# Editing an antibody Fv against a KTSC domain-containing protein

Our target is a KTSC domain-containing protein from Pedobacter agri.

Target sequence: MKNYQLTITVGTDNRKFDLAEYMFHDGERCKYHVFENGILLAAFVPDHHNFLQLCKNPGHLDDDLVDLLADSLESHIPPIPKVI

Starting Fv, numbered sequentially along each chain: VH: QVQLVQSGGEVKKPGASVKVSCKASGYTFSDYAISWVRQAPGQGLEWMGWIYSSIDSTNYEQKFQGRVTMTTDTSTGTAYMELRSLTSDDTAVYYCARILGIENPRNTRKIFAVWGQGTTVTVSS VL: DIQLTQSPDSLAVSLGERATINCKSSQSLYSSVLGKNKLAWYQQKPGQPPKLLIYWASTRESGVPDRFSGSGSGTDFTLTISSLQAEDVAVYYCQQTYSGSPTFGGGTKVDIK

Folding the sequences together gives this model.
Amino acid sequence: MKNYQLTITVGTDNRKFDLAEYMFHDGERCKYHVFENGILLAAFVPDHHNFLQLCKNPGHLDDDLVDLLADSLESHIPPIPKVI
Amino acid sequence: QVQLVQSGGEVKKPGASVKVSCKASGYTFSDYAISWVRQAPGQGLEWMGWIYSSIDSTNYEQKFQGRVTMTTDTSTGTAYMELRSLTSDDTAVYYCARILGIENPRNTRKIFAVWGQGTTVTVSS
Amino acid sequence: DIQLTQSPDSLAVSLGERATINCKSSQSLYSSVLGKNKLAWYQQKPGQPPKLLIYWASTRESGVPDRFSGSGSGTDFTLTISSLQAEDVAVYYCQQTYSGSPTFGGGTKVDIK
Repeated sequence: MKNYQLTITVGTDNRKFDLAEYMFHDGERCKYHVFENGILLAAFVPDHHNFLQLCKNPGHLDDDLVDLLADSLESHIPPIPKVI
Repeated sequence: QVQLVQSGGEVKKPGASVKVSCKASGYTFSDYAISWVRQAPGQGLEWMGWIYSSIDSTNYEQKFQGRVTMTTDTSTGTAYMELRSLTSDDTAVYYCARILGIENPRNTRKIFAVWGQGTTVTVSS
Repeated sequence: DIQLTQSPDSLAVSLGERATINCKSSQSLYSSVLGKNKLAWYQQKPGQPPKLLIYWASTRESGVPDRFSGSGSGTDFTLTISSLQAEDVAVYYCQQTYSGSPTFGGGTKVDIK
């Protein structure tokens, strides 16, 4: 399990999120968990093309914030191959 | 091509359950969520929930929470929707639908590009 | 929940004439993250499932004839059939894909006058 911090601009605010990455699926199928101030907001799983898909949304995040988080996570993991 | 084929129509009594199947073909089943949408006679469309087939991750509309279970069998590419404690208000055509998959399915996750033929469920005493 | 109001409830249009269907949302459907208005249009012919016509307010789905176009932004959206054909007799639904559970408009029935 790896941990890092992301700062993402949401509207005019810079918000800090903590990411937990699970290295294998030992009972946890959502590879990336996103926390803010210790609270689990959302979790993501890569699809077969390595796009992150929403797996859990306990923070009840709206779709725009979900998409911002997913886009930011994708920019911080290995490049996803282009699929035409 | 991409196709969703649903199980046949059913007649049920109040209090019973119904389980509708949706067989997918023509694409990698685990790449896309399947939604269930119903339509009562002479009425509009009502979203019931979705399942992301690769991980059995579900999201149910609040109205159906506790009464609906959505599952998949990835080995056969089949989605299932079970609705319990049926009443006459549940009489409807039930559709499965797959999201639009252009580039990143996350950007189109609520846009339904492929639909099954529908399954008529009639609940009568 | 986001409410969608379609108008009119029904519409009769002569063959080859223009049909215009309106959809009004209780809140803006514009996503600044995606840069799109998250609204879709579906056609449902009698006895058939819905068919996707337009997504992101104005993007035509593959295989949909050019006579179908979508426009509008924010809360007000329009589906236009520029030259109505006999096969266009259907009920048309708008749908928001912006937030929460996807919700549909009440439908607009289009008939030949």

Every structure and outcome here is computed, and none has been tested experimentally.

## Design 1: VH R to I at position 109, VL S to R at position 31

This pair is predicted to be strongly deleterious relative to the starting Fv, our first incumbent. VH R109, in CDR-H3, forms salt bridges with D63 and D67 on a target helix, and VL S31, in CDR-L1, hydrogen bonds to neighboring D64. Isoleucine gives up the charge, while arginine may be too long for the serine's spot. The variant has no reliable pose, so we cannot inspect either effect.

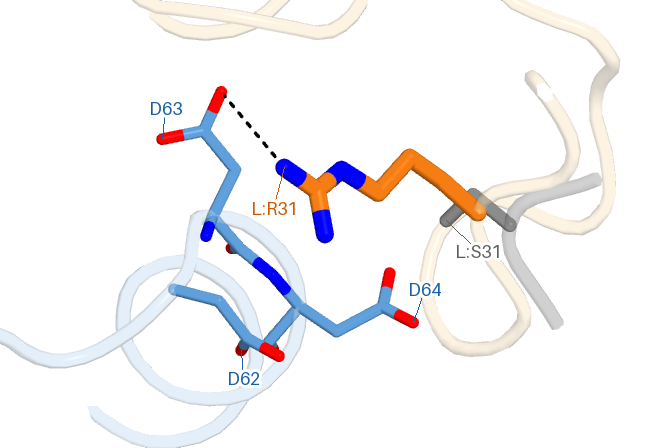
VL S to R at position 31 beside target D62, D63 and D64, with the old side chain gray, the new one orange and target residues blue. These views use one predicted model apiece and draw its polar contacts as dashes; only those that persist from model to model count as bonds in the text.

## Design 2: VH K to G at position 110, VL S to F at position 99

Here the predicted effect is deleterious, and the incumbent stays. VH K110 pairs with target D63, while VL S99, in CDR-L3, only grazes D62 and D63. The new binding geometry is uncertain, but glycine cannot form that salt bridge, and phenylalanine seems a poor neighbor for carboxylates.

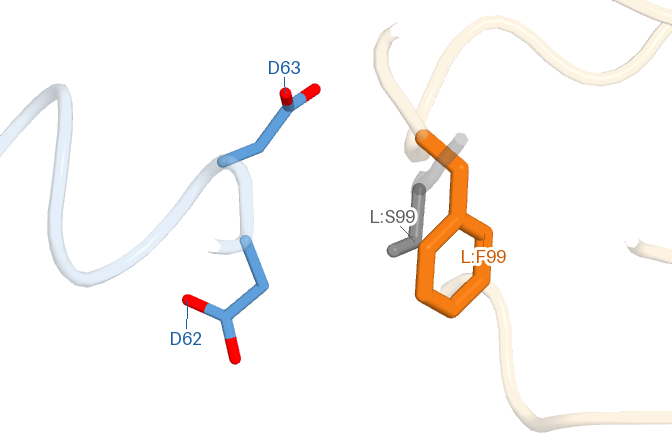
VL S to F at position 99, with target D62 and D63.

## Design 3: VH Y to Q at position 52, VH I to V at position 55

Together, these CDR-H2 edits are predicted to be beneficial. Y52 rests against Q53 on a target strand; its replacement, Q52, touches target V45 and hydrogen bonds to the backbone of L54. VH I55 lies against target V45 and C55, whereas V55 meets target R29 through packing and a backbone hydrogen bond.

VH W50 and S57 also gain packing against target L54 and C55, respectively. Smaller side chains may let the loop settle closer, though we cannot divide the credit. This becomes the incumbent.

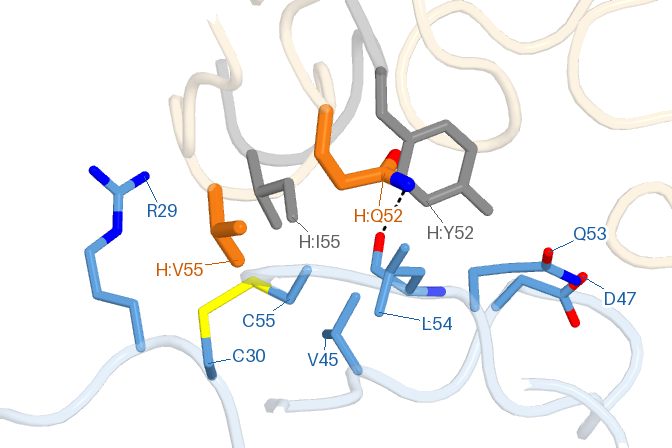
VH Y to Q at position 52 and I to V at position 55, with target R29, V45, Q53, L54 and C55.

## Design 4: VH S to H at position 54, VH P to M at position 105

We get a strongly deleterious prediction, and keep design 3. VH S54 sits at the fringe of target R29 and V45, and VH P105 leans on target Q53. No dependable complex emerges. Histidine might crowd CDR-H2, or losing proline might loosen CDR-H3.

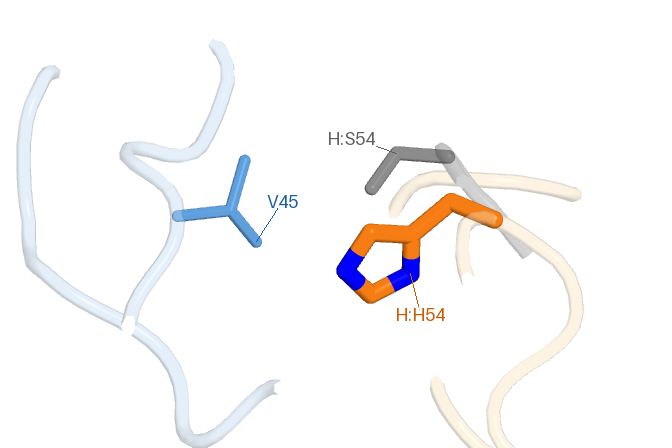
VH S to H at position 54, with target V45.

## Design 5: VH N to Y at position 107, VH K to R at position 110

The combination is predicted to be beneficial. VH N107 has no consistent partner, but Y107 lies against target D67 and hydrogen bonds to D71, plausibly because tyrosine offers both reach and a hydroxyl. VH R110 preserves the lysine's salt bridge to target D63.

Elsewhere, VH E103 now touches target F51, and the VL S32 backbone hydrogen bonds to target D64. Neither edit is tested alone, and both enter the new incumbent.

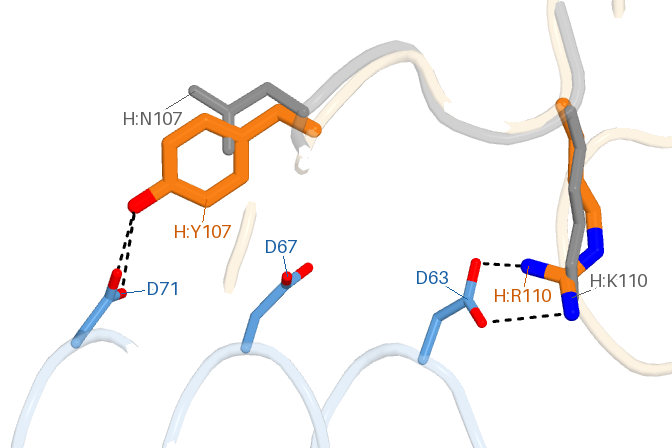
VH N to Y at position 107 and K to R at position 110, with target D63, D67 and D71.

## Design 6: VH P to F at position 105, VH Y to D at position 107

These edits are predicted to be strongly deleterious, leaving design 5 in place. In that incumbent, VH P105 skims target D47 and Q53, while Y107 engages D67 and D71. The variant cannot be placed with confidence. Aspartate would likely repel those helix carboxylates, and phenylalanine removes the proline's backbone constraint.

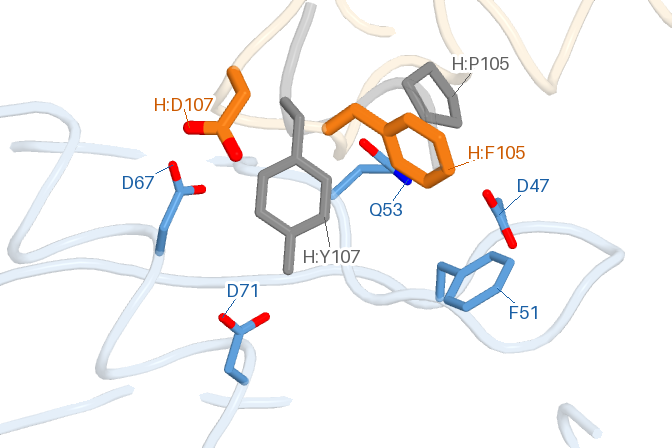
VH P to F at position 105 and Y to D at position 107, laid onto the earlier pose, with target D47, F51, Q53, D67 and D71.

## Design 7: VL S to Q at position 31, VL Y to N at position 98

A strongly deleterious effect is predicted, so the incumbent holds. VL S31 hydrogen bonds to target D64, and VL Y98 only brushes D63. Glutamine can also donate a hydrogen bond, but its length may not suit the site, and the tyrosine might support the surrounding loops. With no trustworthy pose, these remain guesses.

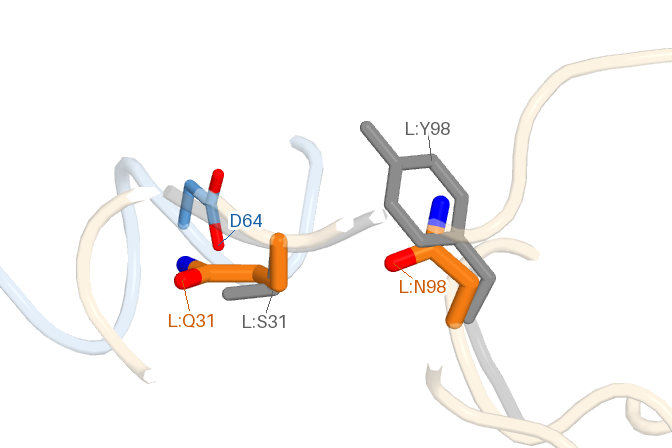
VL S to Q at position 31 and Y to N at position 98, laid onto the earlier pose, with target D64.

## Design 8: VH I to V at position 102, VL G to T at position 100

For this pair, the prediction is beneficial. VH position 102 has no steady target contact before or after. VL G100 has none either, and T100 just reaches target N57, L61, D62 and D63. VH Y107 gains packing against target D71, while VL S32 loses its backbone hydrogen bond to D64.

The contacts do not clearly explain the gain; a subtle change in loop shape is possible. Both edits carry forward in the new incumbent.

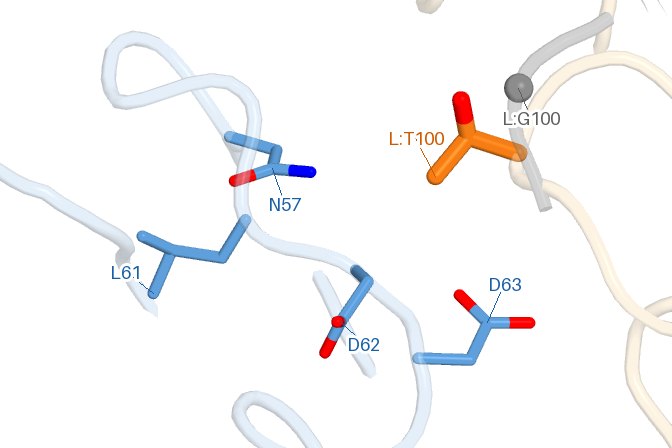
VL G to T at position 100, with target N57, L61, D62 and D63.

## Design 9: VH P to K at position 105, VH R to D at position 106

The two edits are predicted to be strongly deleterious, and design 8 stays. Look at what VH R106 does in the incumbent: it forms salt bridges with target D67, D71 and E74, rests on A70, and hydrogen bonds to the L52 backbone and, through its own backbone, to Q53. It thus links helix and strand.

Charge reversal would probably disrupt that network, although the variant's placement is unresolved and VH P105, which contacts target Q53, changes too.

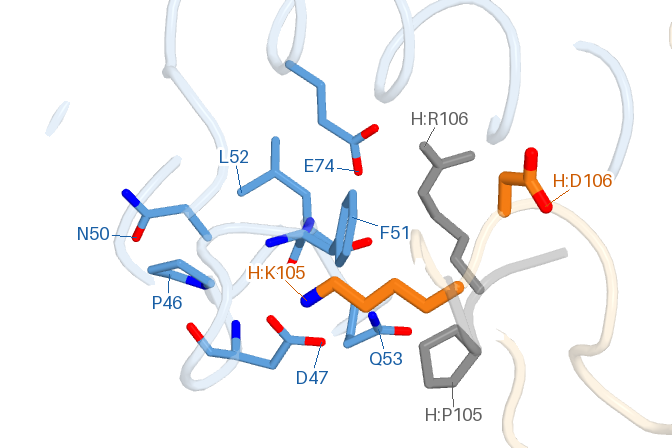
VH P to K at position 105 and R to D at position 106, laid onto the earlier pose, with target F51, L52, Q53 and E74.

## Design 10: VH V to I at position 55, VL S to D at position 31

Against the incumbent, this is predicted to be strongly deleterious and is set aside. VH V55 nestles against target R29 and C55, and VL S31 bonds to target D64. The variant yields no convincing pose. Since the starting Fv accommodates isoleucine, I suspect the aspartate, which puts like charges together, but the pairing leaves that unproven.

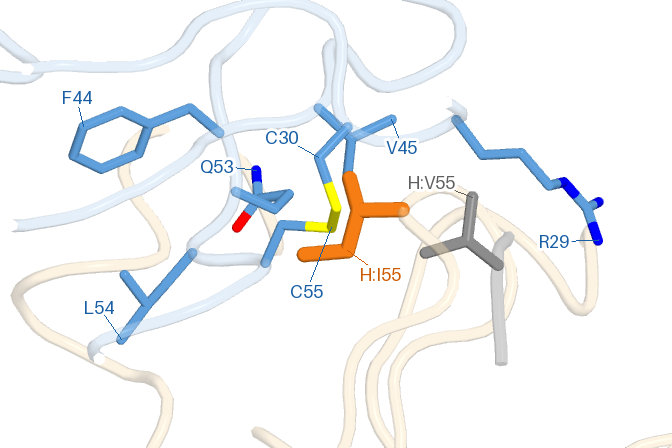
VH V to I at position 55, laid onto the earlier pose, with target R29, V45, Q53, L54 and C55.

## Design 11: VH Y to R at position 107, VL S to N at position 31

The predicted outcome is strongly deleterious, so the incumbent remains. VH R107 makes a salt bridge to target D71, replacing the tyrosine's hydrogen bond and its packing on D67 and D71. VL N31 keeps the bond to target D64 and adds D67.

Meanwhile, VH R109 stops packing on target D63, and VH D31 loses its hydrogen bond to the target H48 backbone, though it also escapes the like charge of D47. Perhaps the new polar contacts cannot make up for a poorer overall fit.

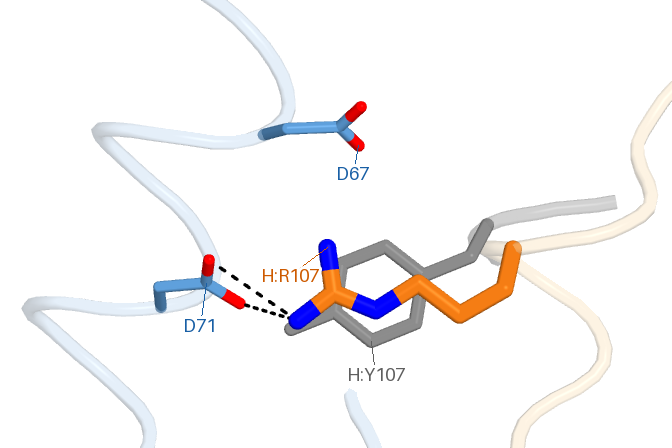
VH Y to R at position 107, with target D67 and D71.

## Design 12: VH D to L at position 31, VL S to E at position 99

This combination is predicted to be strongly deleterious and is dropped. VH D31, in CDR-H1, sits near acidic target D47, but also hydrogen bonds to the side chain and backbone of H48. Leucine removes the charge along with the side chain's hydrogen bonding. VL E99 would bring an acid near target D63, which the serine grazes. Either could matter; the pose is too uncertain to say.

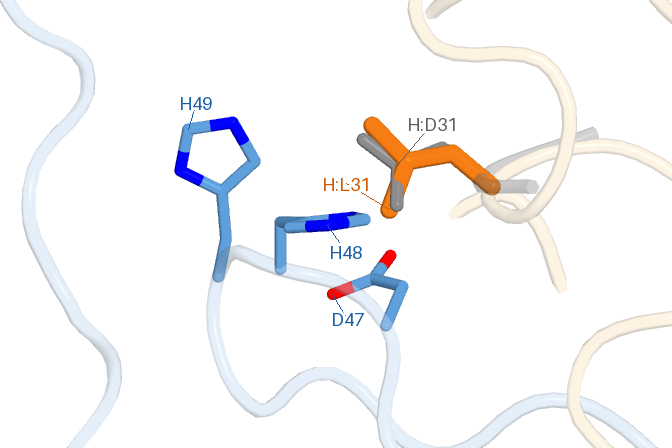
VH D to L at position 31, laid onto the earlier pose, with target D47, H48 and H49.

## Design 13: VH T to I at position 28, VH E to F at position 103

The prediction for these edits is deleterious, and we retain the incumbent. VH I28 touches target H48 just as threonine does. VH F103 keeps the glutamate's contact with target F51 and adds H49. However, VH Y107 loses packing on target D71, and VH R109 on D63. The added bulk may shift CDR-H3 at the expense of its helix contacts.

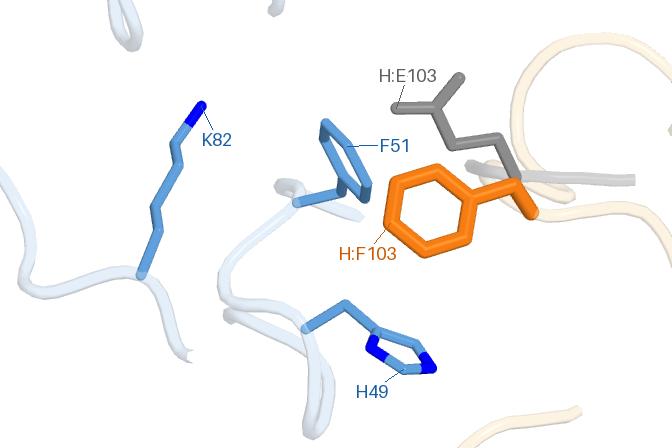
VH E to F at position 103, with target H49, F51 and K82.

## Design 14: VH P to M at position 105, VH Y to W at position 107

These CDR-H3 edits are predicted to be strongly deleterious, leaving the incumbent unchanged. VH P105 rests on target Q53, and Y107 on D67 and D71. No reliable arrangement is found for their replacements. Tryptophan stays aromatic but is bulkier and lacks the hydroxyl suited to D71, while methionine may again loosen the loop.

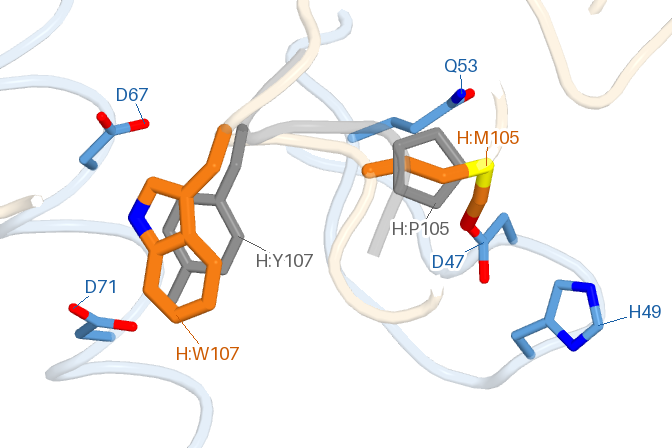
VH P to M at position 105 and Y to W at position 107, with target Q53, D67 and D71.

## Design 15: VH N to F at position 104, VL V to P at position 33

Here we predict a strongly deleterious effect, and the incumbent stands. VH N104 lies on target F51 and hydrogen bonds to Q53 and E74, while VL V33 sits against target D64 and L68. The variant's position is uncertain, but phenylalanine lacks asparagine's polar amide, and proline could distort CDR-L1.

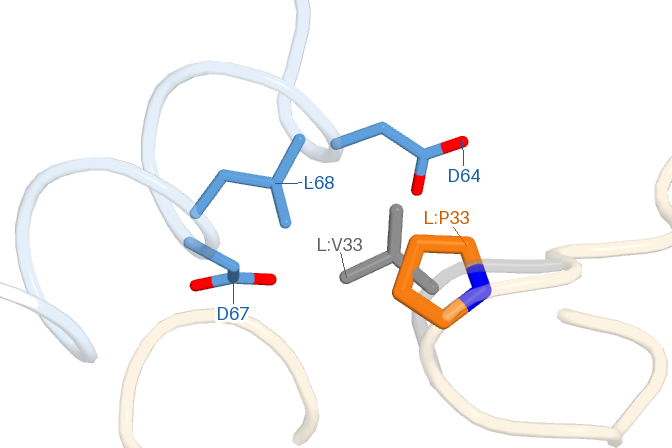
VL V to P at position 33, laid onto the earlier pose, with target D64, D67 and L68.

## The resulting Fv

The best overall is design 8, predicted to be far better than the start, with a confidently modelled interface. It carries VH Q52, V55, V102, Y107 and R110, plus VL T100.

Its sequence: VH: QVQLVQSGGEVKKPGASVKVSCKASGYTFSDYAISWVRQAPGQGLEWMGWIQSSVDSTNYEQKFQGRVTMTTDTSTGTAYMELRSLTSDDTAVYYCARILGVENPRYTRRIFAVWGQGTTVTVSS VL: DIQLTQSPDSLAVSLGERATINCKSSQSLYSSVLGKNKLAWYQQKPGQPPKLLIYWASTRESGVPDRFSGSGSGTDFTLTISSLQAEDVAVYYCQQTYSTSPTFGGGTKVDIK

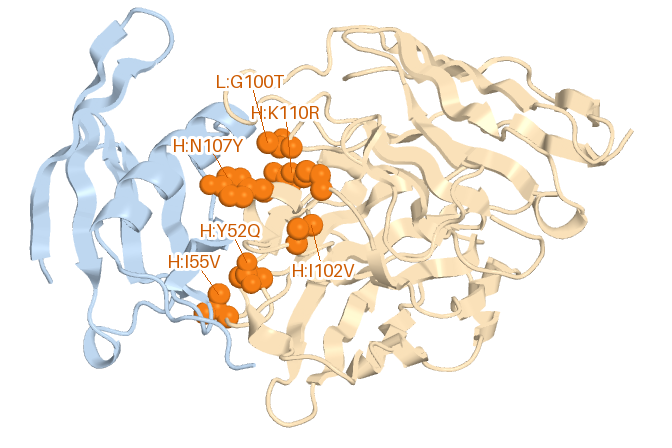
The whole final complex, with the target pale blue, the binder pale orange and side chains that differ from the start as orange spheres.

## What this target wants

The predictions favor positive charge along the target's acidic helix: VH R106 at D67, D71 and E74, VH R109 at D63 and D67, and VH R110 and VL K38 at D63. Among these, they favor tyrosine at VH 107 for packing and hydrogen bonding, small polar serine at VL 31, and valine at VL 33 against target L68.

Around the target's strands, they favor glutamine at VH 52 to reach the L54 backbone, compact valine at VH 55, polar asparagine at VH 104 and proline at VH 105. VH D31 supplies hydrogen bonds to target H48.

They argue against new acids facing the helix, removing its basic partners, and extra bulk at VH 103 to 105. Every design that replaces VH P105 or VL S31 fares far worse, but because edits always come in pairs, each single-position preference remains an inference.